# Substitutions in a nanobody against a putative pre-16S rRNA nuclease

Target, a putative pre-16S rRNA nuclease (possibly one domain of it) from unclassified Candidatus Omnitrophota: MRRLGLDIGKVRIGVSISDEEGIIAFPLETLKHVSKDKDISAIRKIVEDRNVGEVIIGLPLDMKGTPGVEARHILDFTEELKKNISQDVKVWDERLSTLQIERDLINHDISRSNRRKNIDKLAAQLILQSYLDSVGRTSDDI

Starting binder, a nanobody of 113 residues: DVQLVESGGGLVQPGGSLRLSCAASESNFRLNVYAWYRQGPGEQRELVAVITQLGSTLYADSVKGRFTISRDNAKNMVYLLMSNLRPEDTAVYYCNRVGSRPWGQGTQVTVSS

Predicted starting complex, target first:
Amino acid sequence: MRRLGLDIGKVRIGVSISDEEGIIAFPLETLKHVSKDKDISAIRKIVEDRNVGEVIIGLPLDMKGTPGVEARHILDFTEELKKNISQDVKVWDERLSTLQIERDLINHDISRSNRRKNIDKLAAQLILQSYLDSVGRTSDDI
Amino acid sequence: DVQLVESGGGLVQPGGSLRLSCAASESNFRLNVYAWYRQGPGEQRELVAVITQLGSTLYADSVKGRFTISRDNAKNMVYLLMSNLRPEDTAVYYCNRVGSRPWGQGTQVTVSS
Repeated sequence: MRRLGLDIGKVRIGVSISDEEGIIAFPLETLKHVSKDKDISAIRKIVEDRNVGEVIIGLPLDMKGTPGVEARHILDFTEELKKNISQDVKVWDERLSTLQIERDLINHDISRSNRRKNIDKLAAQLILQSYLDSVGRTSDDI
Repeated sequence: DVQLVESGGGLVQPGGSLRLSCAASESNFRLNVYAWYRQGPGEQRELVAVITQLGSTLYADSVKGRFTISRDNAKNMVYLLMSNLRPEDTAVYYCNRVGSRPWGQGTQVTVSS
């Protein structure tokens, strides 16, 4: 099935999408945060327009696994999103995707060059790809 | 399709302890984030504790230091150890996969002298 990945940030939401078979993740777009309701409406439209079967939301923790204020907000967003779509919604610990390390490397590069909005959809791609790889590996673990 | 069954509730005196259990019947248990929620009389359901795939935890401020969430991936179980219970902890407690729509029946915890 096709899957959607979300990196929910303070200012922007990074969006990634898989192929129809759910094997490879691609960056799709970056949504500007407006309000919870408008963000959810934008995600619902993508889910419907692209025939998405499942949505994966990254849960940010530091490298020691300590949840911050951002983790609580994302859990609240997850609850609201599931009320507004029929597709399954899952939360994915971002440490499973090396995303924390990649964010540190990206931030170093950002200090040298002007920023691009692509960072958020690349983070969403890493989250989704990690999930897709784990689902495929779980099928083989039997 | 996924069914979570809560158990271990009961009547307990203030300051007492109780261990709640949550049995999941799903093949991808270790890939999911689980949480305990509670709903007091006339109140909305609230998040109590969360445990991630890697065992990291998040607690509501009202229970931090008193409650401990844990998981057993071999048995597909989620637990909530509740210590130093107070009357305001009285609620129906629910276990669920974060992002899942259906709720179980829950387990009643009553803290009364």

The site centres on the target strand from V89 to D93. Around it lie target helices bearing R72, K82, R95, L96 and S134, and loops bearing G65, P67, I85 and D88. Numbering is sequential along each chain and follows no antibody scheme.

Every structure and effect described here comes from a computational prediction, not a measurement. All substitutions are made in the binder, on the parent sequence, meaning the best design so far. They carry forward only when the variant is predicted to improve on it.

## L31P and L54Q

Binder L31 rests against target W92 and S134, and binder L54 against target D93, R95 and L96. How does the L31P, L54Q variant bind compared with the parent sequence?

It is predicted to bind more weakly. P31 touches target W92 and V135, while Q54 hydrogen-bonds to the backbone of target D93 but leaves R95 and L96. Binder Q53 and S56 also lose hydrogen bonds to the target backbone. Disturbing these neighbours probably outweighs the new bond, though either substitution could be responsible.

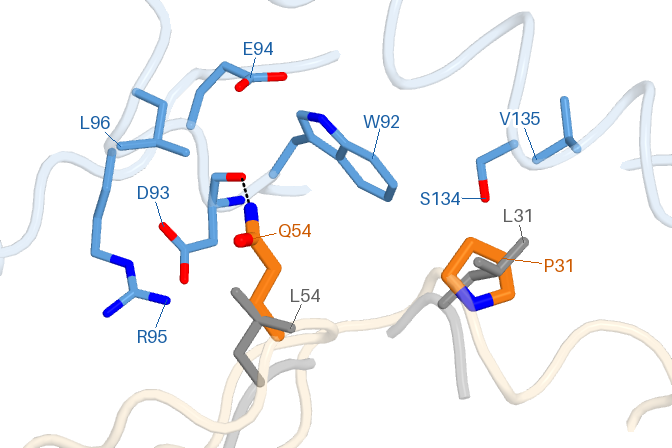
L31P and L54Q near target W92, D93, R95, L96, S134 and V135, with old side chains gray, new ones orange and target residues blue. Each close-up shows one of several predicted models, with close polar atoms joined by dashes; a bond that most other predictions lack is treated as absent in the text.

## L58I and S100N

In CDR2, L58 lies against target P67; in CDR3, the backbone of S100 hydrogen-bonds to target K82. In which direction do L58I and S100N shift affinity?

Upward: predicted affinity rises, and this variant becomes the parent sequence. Both new residues keep the old contacts, and binder K64 now sits near the similarly charged target R72. These contacts do not explain the gain, and neither substitution can be credited alone.

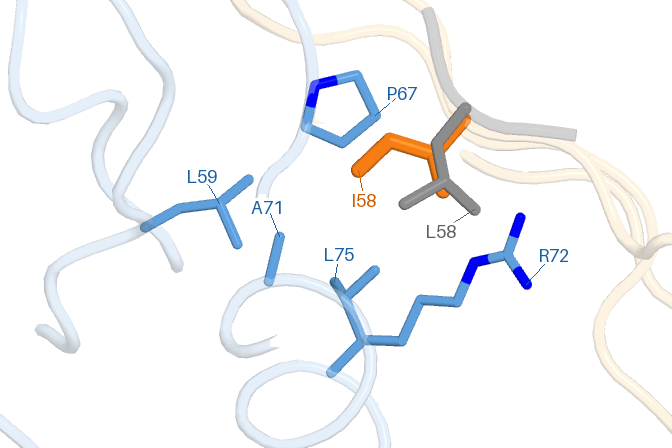
L58I beside target P67, A71, R72 and L75.

## L31T and R97Q

Binder L31 now touches target W92, S134 and V135. In CDR3, R97 forms a salt bridge with target D88, hydrogen-bonds to the V89 backbone and leans on K90. Are L31T and R97Q favourable for binding?

No, the prediction is strongly unfavourable, and the binder cannot be placed reliably. Threonine offers less hydrophobic surface and glutamine cannot form a salt bridge, so either could plausibly loosen an anchor.

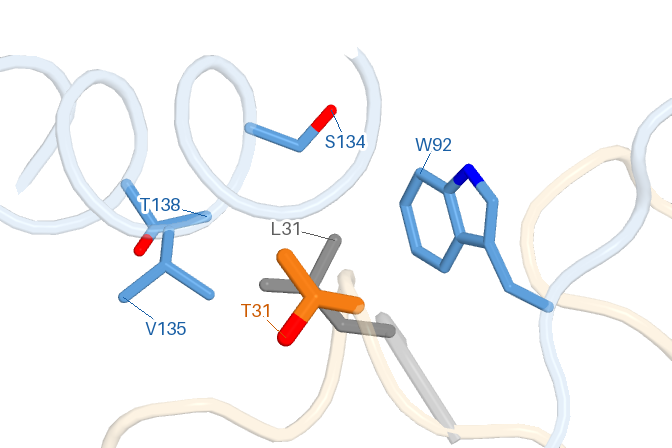
L31T with target W92, S134, V135 and T138.

## R30F and Y59H

R30 in CDR1 only grazes target T138, while the backbone of Y59 in CDR2 hydrogen-bonds to target R72. Do R30F and Y59H improve binding?

No, predicted binding is much worse. F30 settles against target T138, but H59 has no stable contact, and binder L31 loses target S134 and V135. Since histidine has the same backbone atoms as tyrosine, the lost bond suggests a shift in how the binder sits.

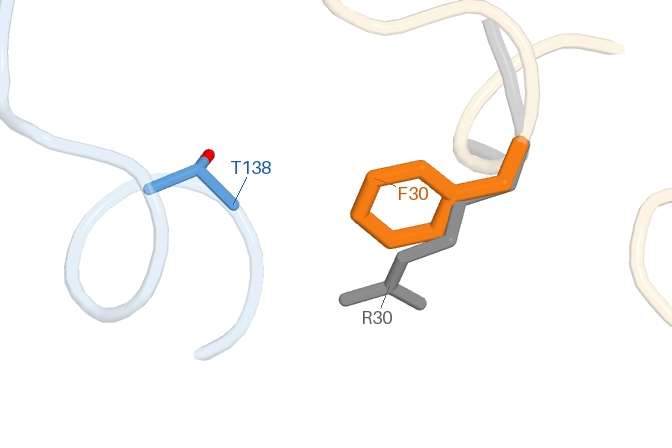
R30F next to target T138.

## L31G and I58L

Binder L31 covers target W92, S134 and V135, and binder I58 meets target P67. How does binding with L31G and I58L compare with that of the parent sequence?

It is expected to be far weaker, and no dependable arrangement of the complex emerges. Leucine at 58 is compatible with the starting interface, so suspicion falls on glycine, which removes a hydrophobic side chain and may make CDR1 more flexible.

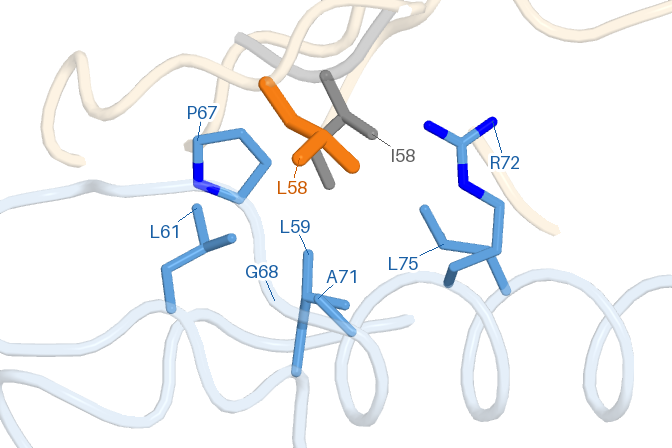
I58L among target L61, P67, R72 and L75.

## N100D

Binder N100 hydrogen-bonds to target K82 through its backbone. Which way does N100D move affinity?

Sharply downward in the prediction, leaving the new contacts uncertain. Aspartate is close to asparagine in shape, so its charge is the likely problem. Although target K82 is positive, target D88 is also nearby and may repel it.

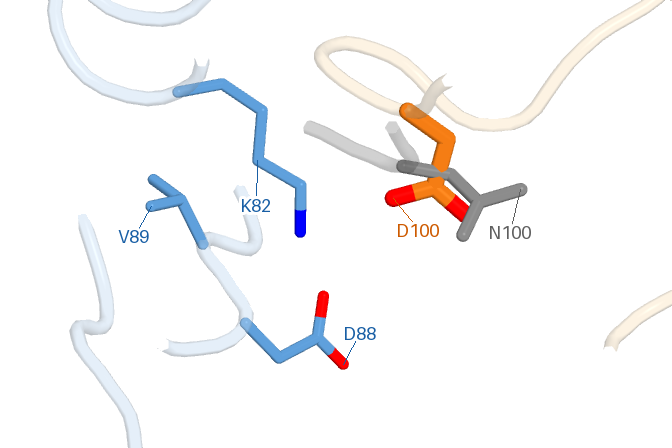
N100D with target K82, D88 and V89.

## G55D

G55 in CDR2 makes no lasting contact with the target. Is G55D a favourable substitution?

Yes, it is predicted to favour binding, and it joins the parent sequence. D55 makes no lasting contact either, so direct interactions offer no explanation. It might steady the loop or complement the positive charge of target R95 from a distance.

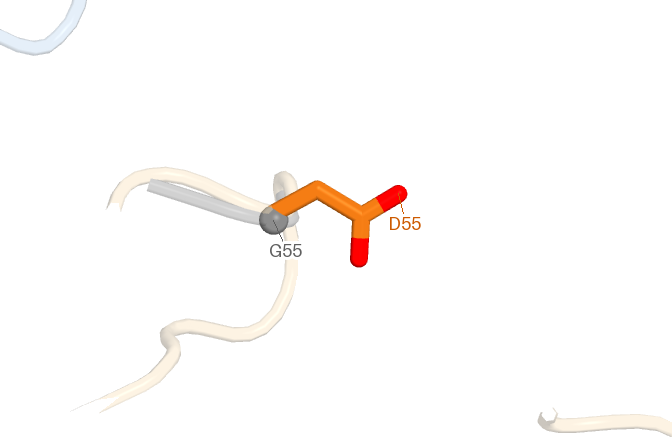
G55D, with no target residue near enough to draw.

## Y34W and R101K

Y34 in CDR1 has no consistent target partner. R101 in CDR3 lies against target K82 and S86 and hydrogen-bonds to the I85 backbone. Do Y34W and R101K make the nanobody bind better?

Yes, predicted binding goes up, and both substitutions carry forward. W34 still has no consistent partner, while K101 keeps the contacts with target K82 and I85. No added contact accounts for the gain. Tryptophan may support the binder's loops, or lysine may fit more easily, but the two effects cannot be separated.

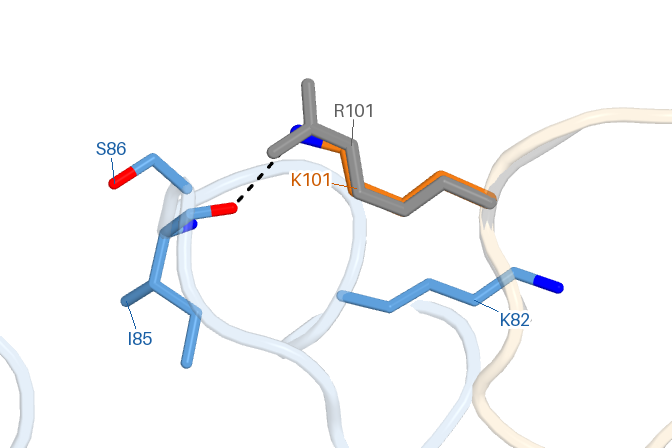
R101K beside target K82, I85 and S86.

## R97E and K101W

Binder R97 engages target D88, V89 and K90, and binder K101 engages target K82 and I85. How does the R97E, K101W variant compare with the parent sequence?

Its modelled binding is much weaker. E97 forms a salt bridge with target K90 but gives up D88 and V89. W101 touches target K82 without bonding to I85, and binder N100 loses its bond to K82. One new charge pair apparently cannot replace the polar network that holds CDR3.

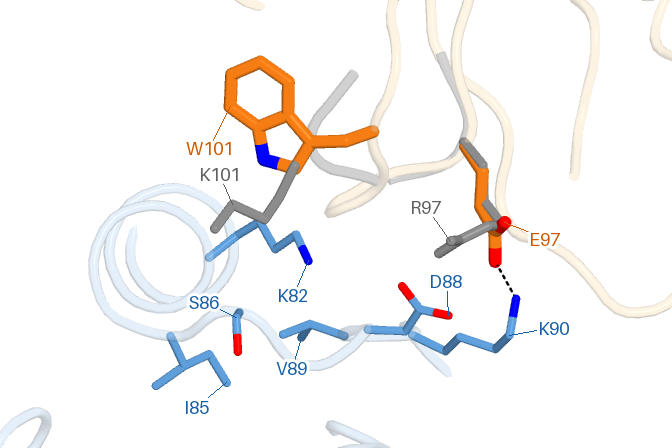
R97E and K101W with target K82, I85, D88, V89 and K90.

## N28F

N28 in CDR1 lightly brushes target V135 and T138. In which direction does N28F shift affinity?

Downward: computed affinity drops. F28 makes fuller contact with target T138, so the contacts do not explain the loss. A large nonpolar ring at this edge may remain partly exposed or alter the loop's shape.

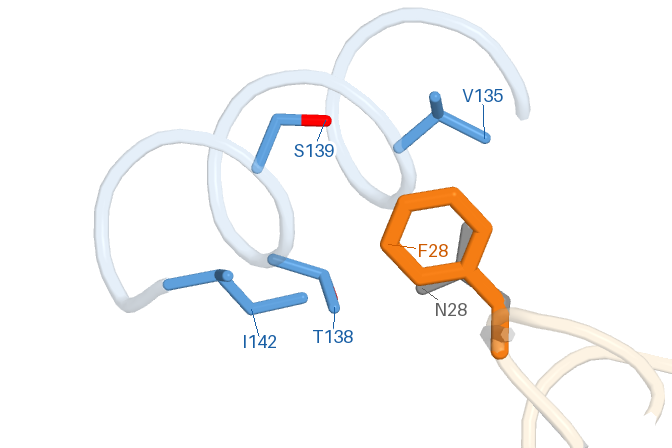
N28F near target V135, T138, S139 and I142.

## N32W and K101E

N32 in CDR1 just reaches target K90, while binder K101 rests on target K82 and bonds to the I85 backbone. Would N32W and K101E favour binding?

No, they are predicted to be highly unfavourable, with no trustworthy placement of the binder. Glutamate cannot donate a hydrogen bond to a backbone carbonyl as lysine can, and it adds negative charge to CDR3, as N100D does. Tryptophan may also crowd the interface.

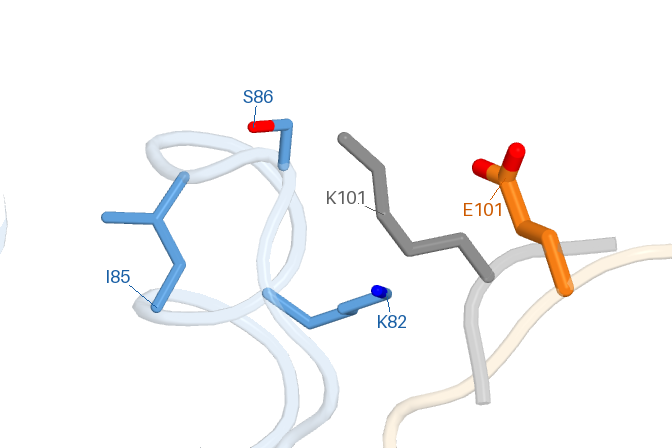
K101E with target K82, I85 and S86.

## Q53M

Q53 in CDR2 hydrogen-bonds to the backbone of target V91 and D93 and nestles against W92 and L96. Does Q53M strengthen binding?

No, binding is predicted to be far worse. M53 fits against target W92, D93 and L96, but the hydrogen bonds are gone. Methionine is similar in length to glutamine, so this lone substitution points to the amide as what the target strand needs.

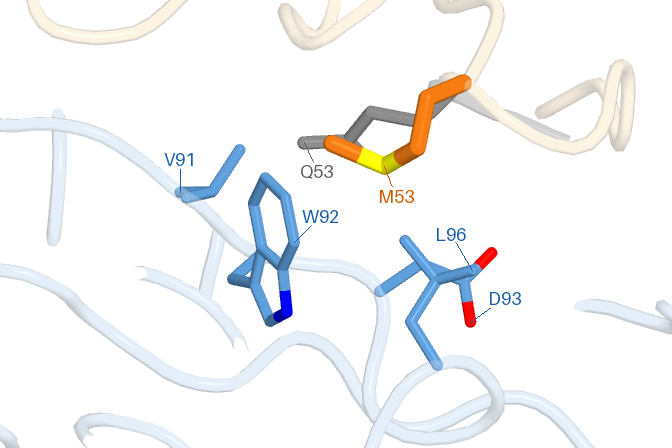
Q53M against target V91, W92, D93 and L96.

## N32W and Q53L

Binder N32 skims target K90, and binder Q53 bonds to the target backbone at V91 and D93. How well does the N32W, Q53L variant bind relative to the parent sequence?

Far more weakly, according to the prediction, and its position on the target is unresolved. Leucine, like methionine, lacks the amide, which could be explanation enough. N32W is never tested alone, so its share is unknown.

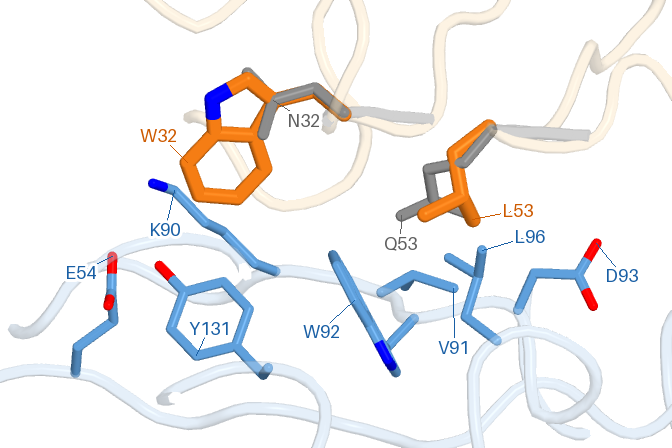
Q53L and N32W, overlaid on the parent's pose, near target K90, V91, W92, D93 and L96.

## V50Y and L54I

In CDR2, V50 has marginal contact with target L75, and L54 lies across target D93, R95 and L96. Where do V50Y and L54I send affinity?

Steeply downward in the prediction, with no reliable complex to inspect. Tyrosine may be too large for the space near target L75, or isoleucine's branch next to the backbone may spoil the fit at 54.

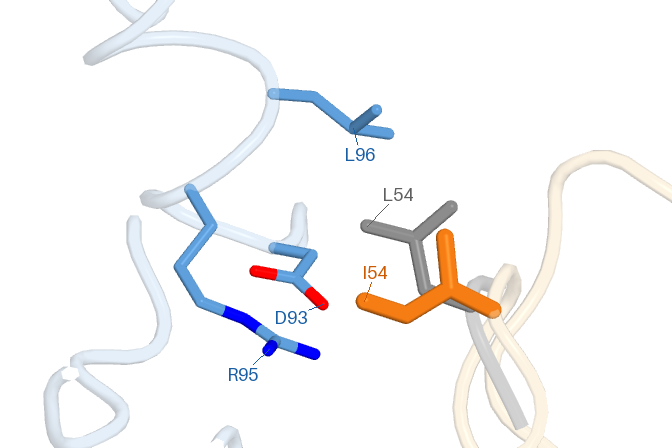
L54I beside target D93, R95 and L96.

## S27T and S56A

S27 in CDR1 scarcely reaches target I142. S56 in CDR2 hydrogen-bonds to target R95 and the G65 backbone. Are S27T and S56A favourable?

They are predicted to be about neutral, so the parent sequence stays. T27 remains peripheral, and A56 loses the hydrogen bonds, keeping only glancing contacts. Binder K101 gains a bond to the backbone of target S86. Either the hydroxyl at 56 contributes little or its loss is offset elsewhere.

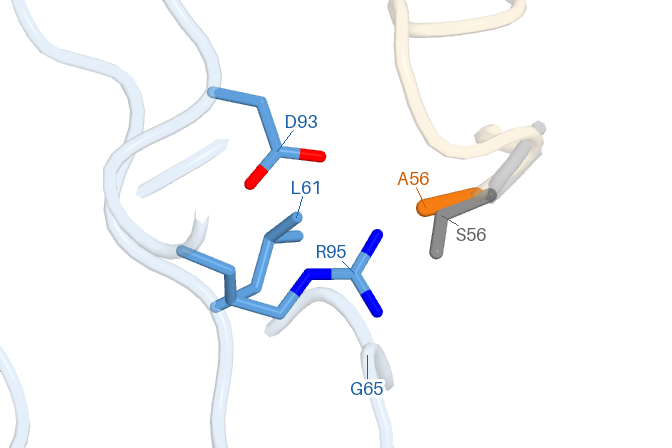
S56A with target L61, G65, D93 and R95.

## N28I and Q53N

Binder N28 grazes target V135 and T138, while binder Q53 holds the backbone of target V91 and D93. Do N28I and Q53N give better binding?

No, expected binding is much worse, and the bound geometry is uncertain. Asparagine keeps the amide but is one carbon shorter, so it may fall short of the strand. N28I could contribute too, given the predicted cost of nonpolar phenylalanine there.

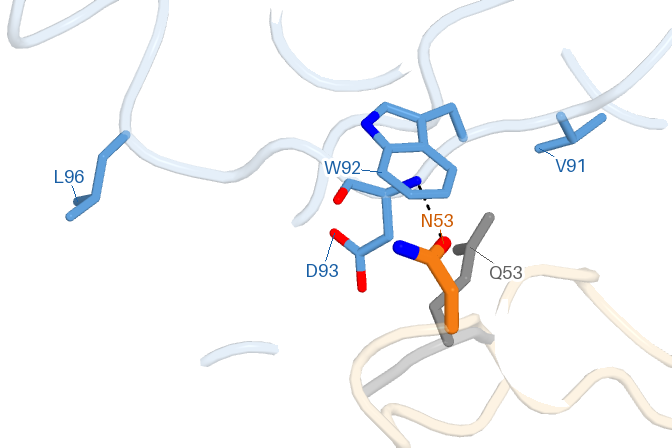
Q53N near target V91, W92, D93 and L96.

## S27Y

Binder S27 makes only faint contact with target I142. How does the S27Y variant bind compared with the parent sequence?

It is predicted to bind about equally well and is not kept. Y27 merely brushes target T138 and S139. Together with the threonine variant, this suggests a position with room to spare and little influence.

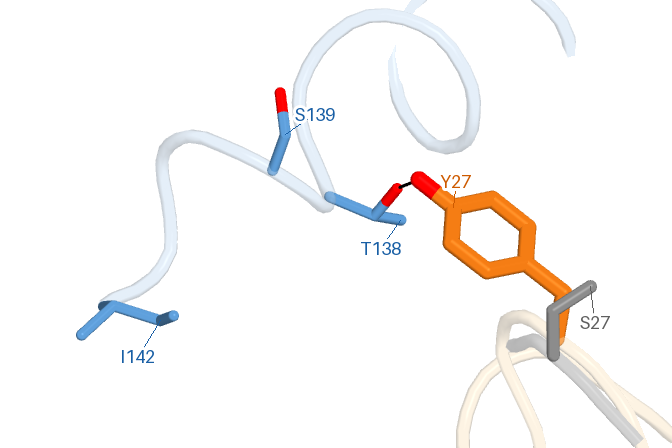
S27Y beside target T138, S139 and I142.

## The resulting design

The best design carries Y34W, G55D, L58I, S100N and R101K. It is predicted to bind far better than the starting nanobody, with a confidently modelled interface.

Final sequence: DVQLVESGGGLVQPGGSLRLSCAASESNFRLNVWAWYRQGPGEQRELVAVITQLDSTIYADSVKGRFTISRDNAKNMVYLLMSNLRPEDTAVYYCNRVGNKPWGQGTQVTVSS

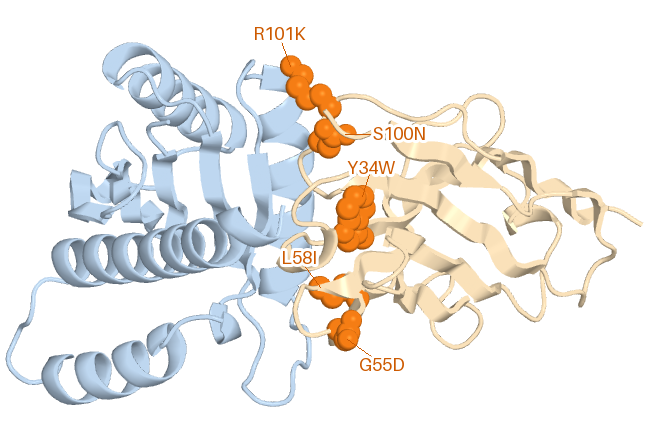
The whole final complex, with the target pale blue, the binder pale orange and side chains that differ from the start as orange spheres.

## What this target wants from a binder

The predictions favour a binder that hydrogen-bonds to the backbone of the target's central strand. Glutamine at binder position 53 appears to supply both the amide and the reach for target V91 and D93. Arginine at 97 bonds to target V89 and pairs with D88. Nearby, the favoured CDR3 has neutral asparagine at 100 and positive lysine at 101, facing target K82 and I85.

Nonpolar side chains surround these bonds: binder L31 on target W92, V33 and V98 on target V91, L54 on target L96, and I58 on target P67 and L75. The predictions favour keeping leucine at 31 and 54, although neither is changed alone. The framework also takes part, with Y37 bonding to target E79, L47 touching target L75 and D61 pairing with target R72, but these positions are untested.

The predictions argue against replacing Q53, putting acidic residues at 97, 100 or 101, and adding bulky aromatics at 28, 32 or 50. The evidence is clearest for Q53M, N100D and N28F, each tested singly, whereas positions 27 and 56 appear tolerant. Predicted gains come from conservative substitutions and from positions without direct contact, such as aspartate at 55, that leave the central hydrogen bonds intact.